Student: The target is UPF0102 protein GAU_1918, from Gemmatimonadota.

Target sequence: MTRARQELGLLGERIAARWLIREGWQLVAHRFRHGHRDIDLIMQREQEVAFVEVKARRGEAFGSPVEAVHARKRRELVRSAKVWVDRHGTEGLEYRFDVLGILIDGQNVRVRHIEGAFQLS

Starting minibinder: MAKLAFKVGGKWYFVTVDGPITVGDYVDLVALLYIIVVSEGASPEDLLELYEEALKVLEEFRKENPEEVTEEKYNSAKKSIYEQYQEYVARQ

Modelled complex:
Amino acid sequence: MTRARQELGLLGERIAARWLIREGWQLVAHRFRHGHRDIDLIMQREQEVAFVEVKARRGEAFGSPVEAVHARKRRELVRSAKVWVDRHGTEGLEYRFDVLGILIDGQNVRVRHIEGAFQLS
Amino acid sequence: MAKLAFKVGGKWYFVTVDGPITVGDYVDLVALLYIIVVSEGASPEDLLELYEEALKVLEEFRKENPEEVTEEKYNSAKKSIYEQYQEYVARQ
């Protein structure tokens, strides 16, 4: 991973965390790891837990940031989330996956937060 | 929705964020622009211009968002923006 990609990831993670904290969420974990997989942010508000993936892409704008989280990555995220749920989950919690996308198309930069982009199962 | 525009090296860079942003987000968006302009071959003069634009746009952001951009946050952001400039120039 290049220095630029690492820096974009960190910036996106900070933006996502601030956004969610302003909305009443608490940061539970940053870069939760299980094996070679990680979840960028785990946030909780009351009975709701959000697993957040930050995705930065360069190139032509192709649909939403959800489309940038392709099937393999989604499966990896779900597996890591299930480990977290097994370790820390309690009855009554509801889980969702969010995506924060940073889309760079020439001189145009778009930052979008997609709530509930996909589900745990 | 926040929309920000920065003129660097004769080009306009537009940043669109779906929702309101904090001062901290603004500082991080400036860092993102440094990454972009460097990847496009920015000269030291372009990096200085981005620094100057970032201060100008911060002042505009402050005027439009006085509740978010307190005096303390404004001063902290100016310091962070200068440190970003120093960091990217040092990498050249």

Tutor: The structures here are models, so every effect on binding is a prediction, not a measurement.

Student: What does S80K do?

Tutor: It is predicted to weaken binding greatly. Neither side chain, in binder helix 3, touches the target steadily. Binder Ile35 loses target Ala4 and Leu8, so the harm may be indirect.

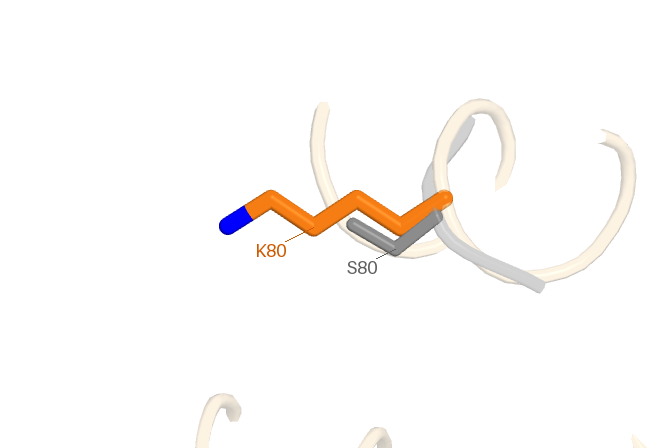
S80K, with no target residue near enough to draw; close-ups show old side chains gray, new ones orange and target residues blue. The close-ups each come from a single predicted structure, whose polar contacts are dashed; the text counts only contacts that most of the models share.

Student: And F14S with P20Q?

Tutor: The ranking hardly moves. Position 14, in binder strand 2, keeps its backbone hydrogen bonds to target Gln107 and Val109, and serine adds one to Asn108. Binder loop position 20 still bonds to target Arg22 through its backbone, which may explain the tolerance.

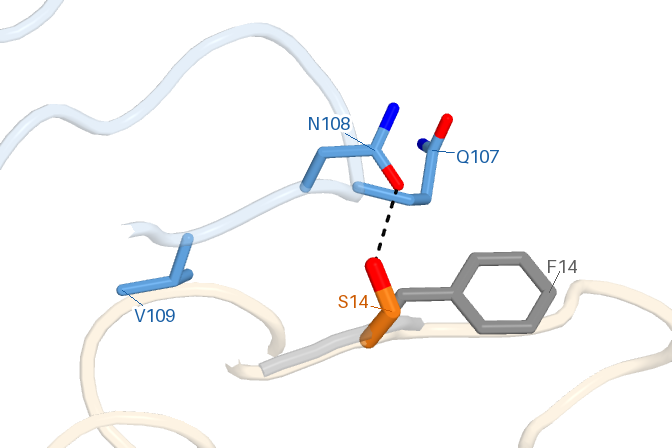
F14S beside target Gln107, Asn108 and Val109.

Student: What about F14N, D28M and E87M?

Tutor: This is a poorer predicted binder. Binder Asn14 gains a hydrogen bond to target Asn108, but Met28 in helix 1 cannot keep aspartate's salt bridges to target Arg14 and Arg18. Binder Met87 drops the bridge to target Arg3. Lost charge pairing is the likely cost.

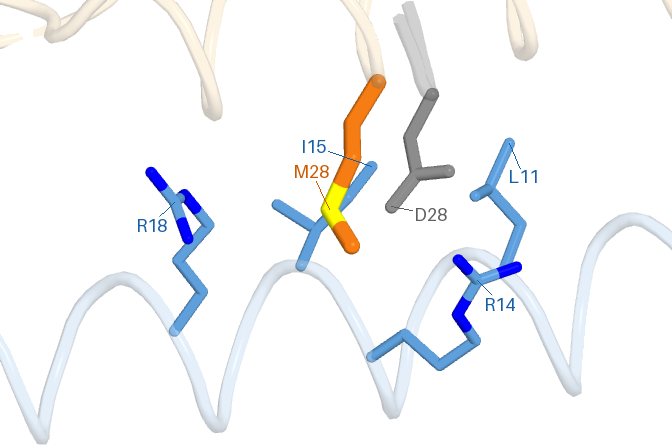
D28M with target Leu11, Arg14, Ile15 and Arg18.

Student: K11M, Y13R and F14G together?

Tutor: They rank far worse, with no reliable docking. Binder Lys11 and Tyr13 lie against target Gln107 in the parent, and a flexible glycine beside them may loosen the pairing strand.

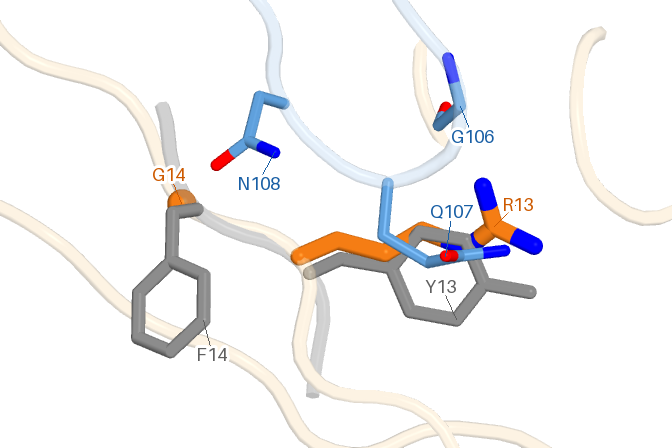
F14G and Y13R overlaid on the parent's pose, near target Gly106, Gln107 and Asn108.

Student: How do T16L, V17A and A31L fare?

Tutor: The predicted effect is strongly negative. Binder Leu16 retains backbone bonds to target Val109 and Val111, and Leu31 still meets target Leu11. The shorter Ala17 keeps target Trp19 but loses Val111, while binder helix 1 loses Ala4 and Leu8 on the target. Poorer hydrophobic packing may be responsible.

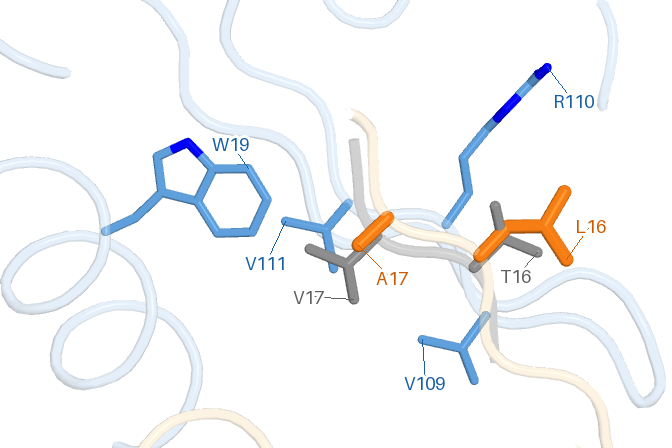
T16L and V17A near target Trp19, Val109, Arg110 and Val111.

Student: And Y13Q with D18V?

Tutor: The pair ranks much worse, and its placement is uncertain. The edits remove the binder's ring against target Gln107 and its loop aspartate against target Arg112. Either could matter.

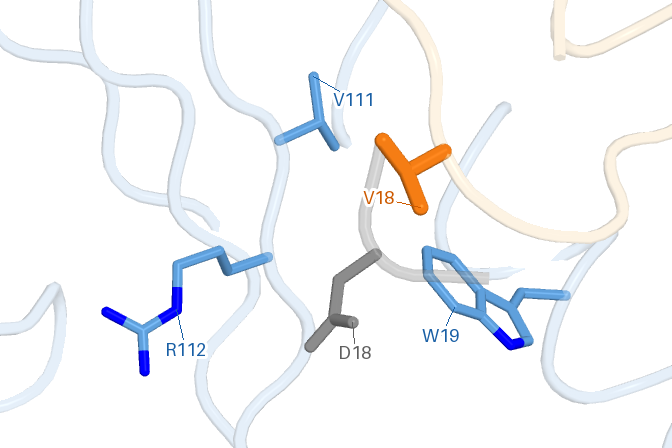
D18V overlaid on the parent's pose, beside target Trp19, Val111 and Arg112.

Student: What happens with V15W and I36E?

Tutor: Predicted binding is far weaker, with no trustworthy arrangement. In the parent, binder Val15 and Ile36 meet target Val109 and Ile104. A bulky ring and a charge may both fit that hydrophobic patch badly.

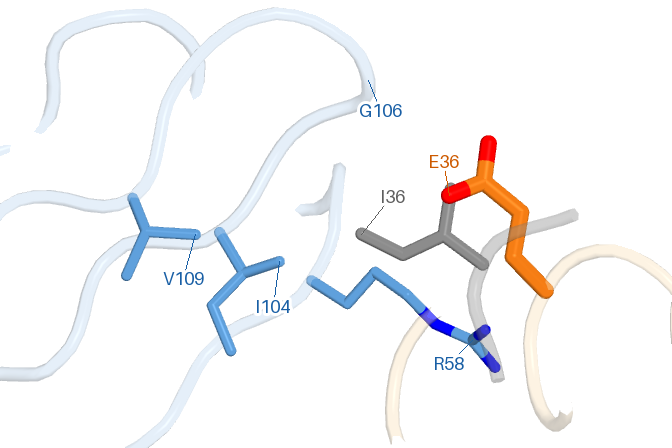
I36E near target Arg58, Ile104, Gly106 and Val109.

Student: D25E and S39D?

Tutor: These helix 1 edits rank worse. Binder Asp39 turns a hydrogen bond with target Arg58 into a salt bridge, but the longer Glu25 bridges only target Arg22, losing its bridge to Arg18. Two backbone bonds also vanish, suggesting that geometry matters as well as charge.

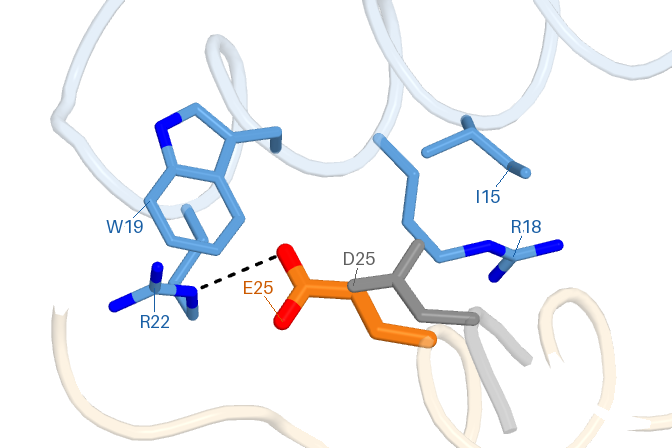
D25E with target Ile15, Arg18, Trp19 and Arg22.

Student: What about E87Q and R91L?

Tutor: They are predicted to weaken binding sharply. Binder helix 3 loses its salt bridges from Glu87 to target Arg3 and from Arg91 to target Glu7. That apparently outweighs relieving the repulsion between binder Arg91 and target Arg3.

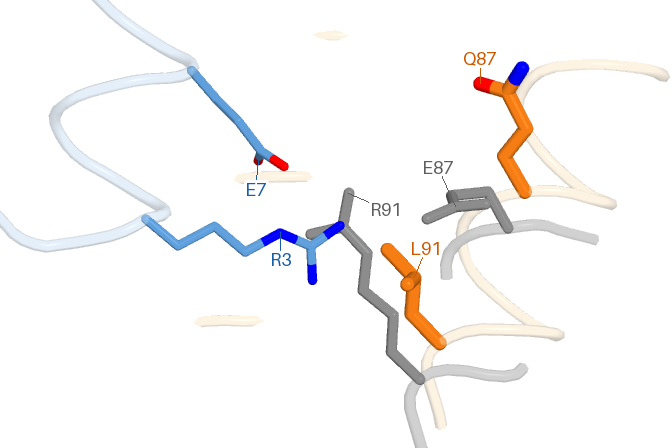
R91L and E87Q near target Arg3 and Glu7.

Student: How about F14N, G24E and I35V?

Tutor: This combination is predicted to bind more tightly and becomes the parent. Binder Asn14 hydrogen-bonds to target Asn108, Glu24 adds side-chain packing on target Arg18, and Val35 preserves contact with target Ala4, Glu7 and Leu8. Asn14 also appears in a poorer variant, and no single edit can be credited.

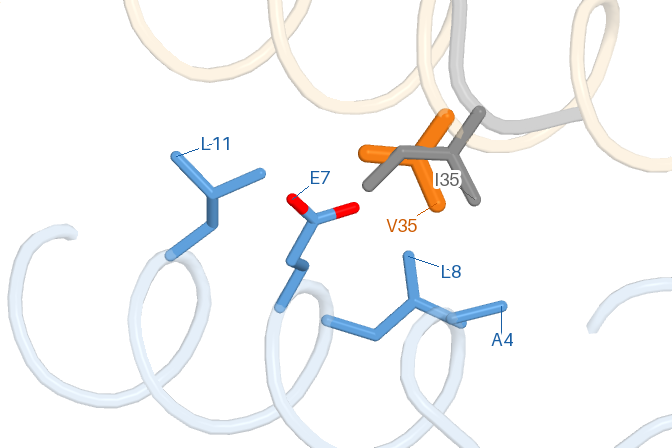
I35V beside target Ala4, Glu7, Leu8 and Leu11.

Student: What does E40L do?

Tutor: The ranking is about the same, so the parent stays. Leucine at this helix 1 position gives up a salt bridge to target Arg58, which therefore seems dispensable.

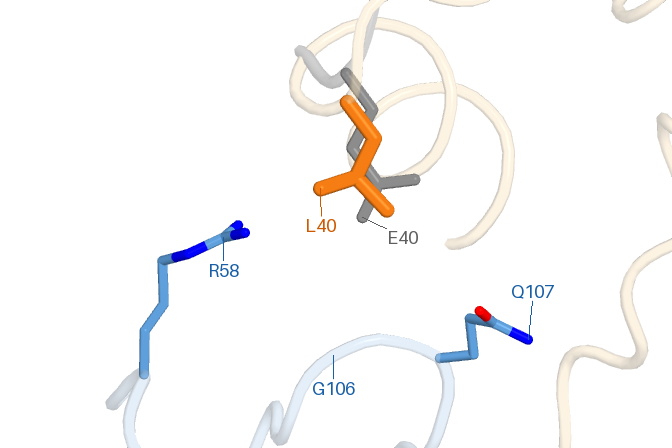
E40L near target Arg58, Gly106 and Gln107.

Student: And K11S?

Tutor: The predicted effect is neutral. Serine only grazes target Gln107, so the binder lysine's packing there probably contributes little.

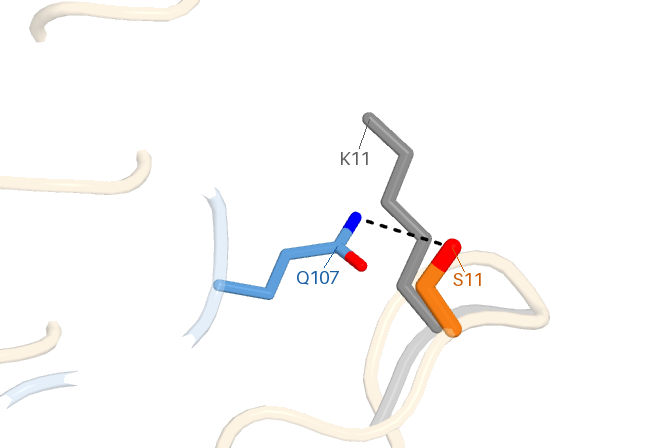
K11S beside target Gln107.

Student: What about T22D?

Tutor: It is predicted to strengthen binding and is carried forward. Threonine in this binder loop simply rests on target Arg22. Aspartate keeps that contact and adds a salt bridge, plausibly the source of the gain.

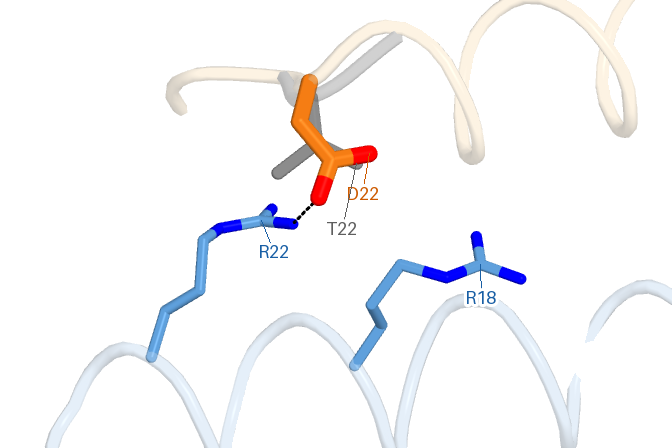
T22D with target Arg18 and Arg22.

Student: Y13W and G19F?

Tutor: They make a better predicted binder, now the parent. Binder Trp13 lies on target Gln107 as tyrosine does. Loop Gly19 has no steady contact, whereas Phe19 reaches target Ile15, Trp19, Leu100, Val111 and His113. Binder Glu24 also gains a salt bridge to target Arg18. Covering that largely hydrophobic pocket looks important, though the trial cannot separate the edits.

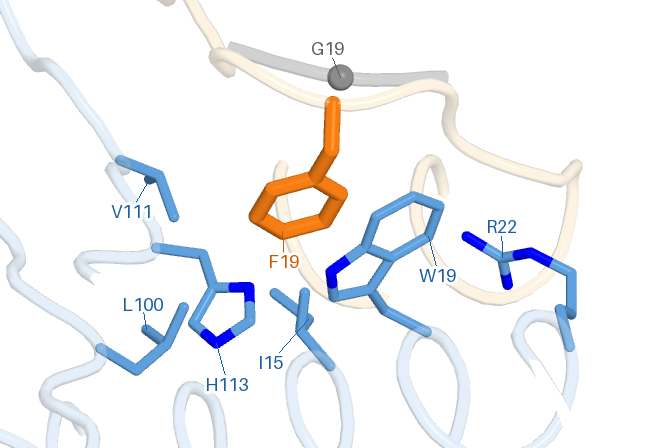
G19F among target Ile15, Trp19, Arg22, Leu100, Val111 and His113.

Student: What follows from F19A, P20Y and D25L?

Tutor: The design ranks worse. Of the pocket contacts, binder Ala19 retains only target Trp19, which binder position 20 no longer touches as tyrosine. Binder Leu25 trades salt bridges with target Arg18 and Arg22 for packing on Ile15. Both burial and charge pairing probably suffer.

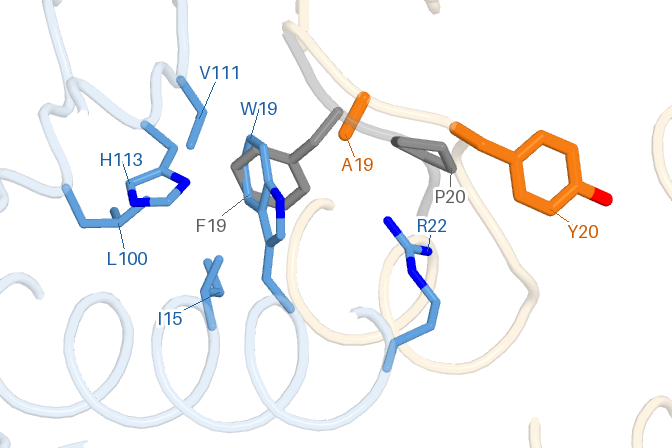
F19A and P20Y near target Ile15, Trp19, Arg22, Leu100, Val111 and His113.

Student: And V35A?

Tutor: Predicted binding is essentially unchanged, and valine stays. Alanine only skims target Ala4, Glu7 and Leu8, but binder Ile36 picks up Leu8 and binder Tyr88 hydrogen-bonds to Glu7, perhaps compensating.

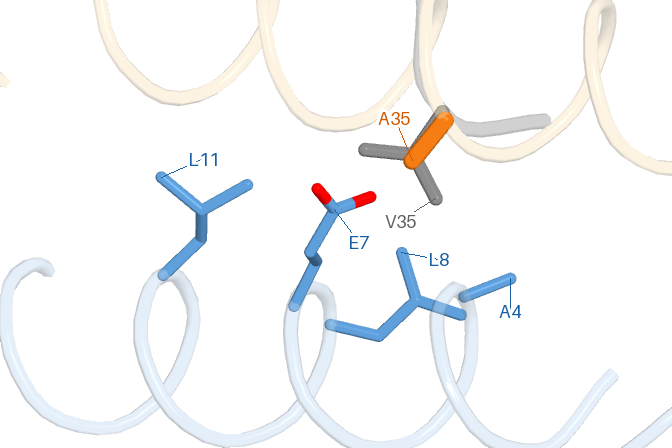
V35A beside target Ala4, Glu7, Leu8 and Leu11.

Student: I21V with Y88F?

Tutor: They rank level with the parent. Binder position 21 brushes target Arg22 either way, and Phe88 gives up only a faint contact with target Glu7, so little seems at stake.

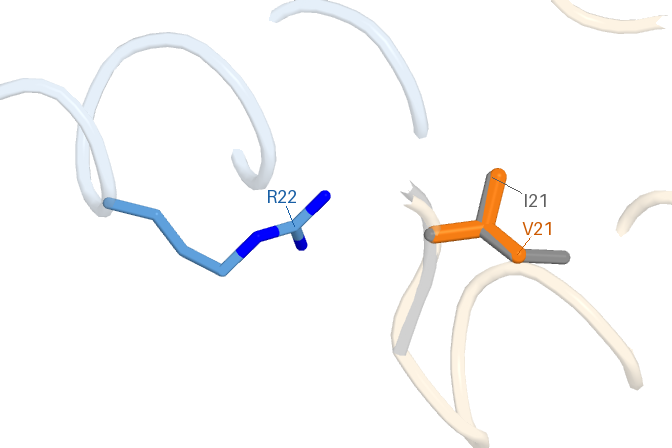
I21V near target Arg22.

Student: What about V17A, I21E and R91Q?

Tutor: The variant is predicted to bind much more weakly. Binder Ala17 nearly loses target Val111, Glu21 makes no steady contact, and Gln91 forfeits the salt bridge to target Glu7. Edits at 17 and 91 also accompany earlier large drops, implicating both without isolating either.

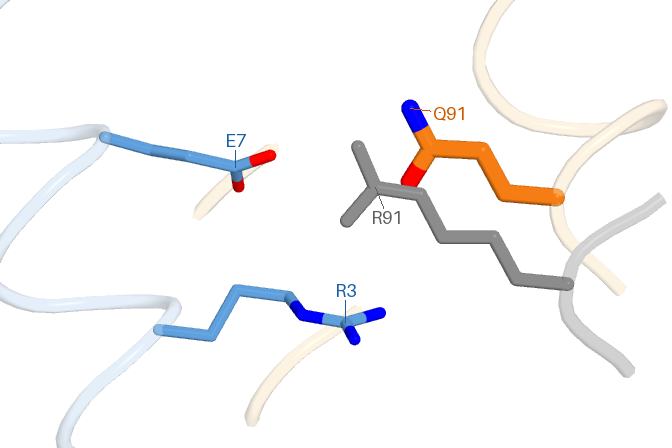
R91Q near target Arg3 and Glu7.

Student: Which design is best overall?

Tutor: The one carrying Y13W, F14N, G19F, T22D, G24E and I35V. It ranks far better than the start, with a confidently predicted interface.

Final sequence: MAKLAFKVGGKWWNVTVDFPIDVEDYVDLVALLYVIVVSEGASPEDLLELYEEALKVLEEFRKENPEEVTEEKYNSAKKSIYEQYQEYVARQ

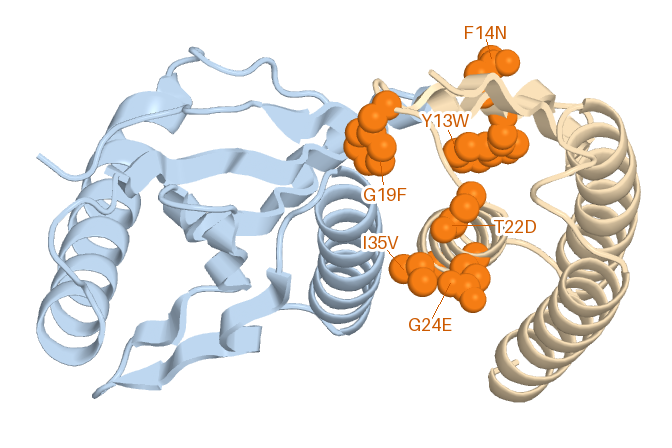
The final complex, with the target pale blue, the binder pale orange and side chains that differ from the start as orange spheres.

Student: So what does this target want from a binder?

Tutor: The predictions favor backbone pairing from binder positions 14, 16 and 18 to target Gln107, Val109 and Val111, with an aromatic ring at 13. They favor hydrophobic cover: binder Phe19 in the pocket by target Trp19, Val17 on target Val111, and Leu32 and Ile36 on target Leu8, Ile102 and Ile104.

Acidic binder residues at 22, 24, 25 and 28 suit target Arg14, Arg18 and Arg22, while binder Arg91 suits target Glu7. Binder positions 11, 35 and 40 tolerate the substitutions tried.

The models argue against lysine at binder position 80. Less certainly, because those edits come in groups, they disfavor glycine at 14, bulk at 15, charge at 36, shrinking 17 or 19, and removing the charges at 25, 28, 87 or 91.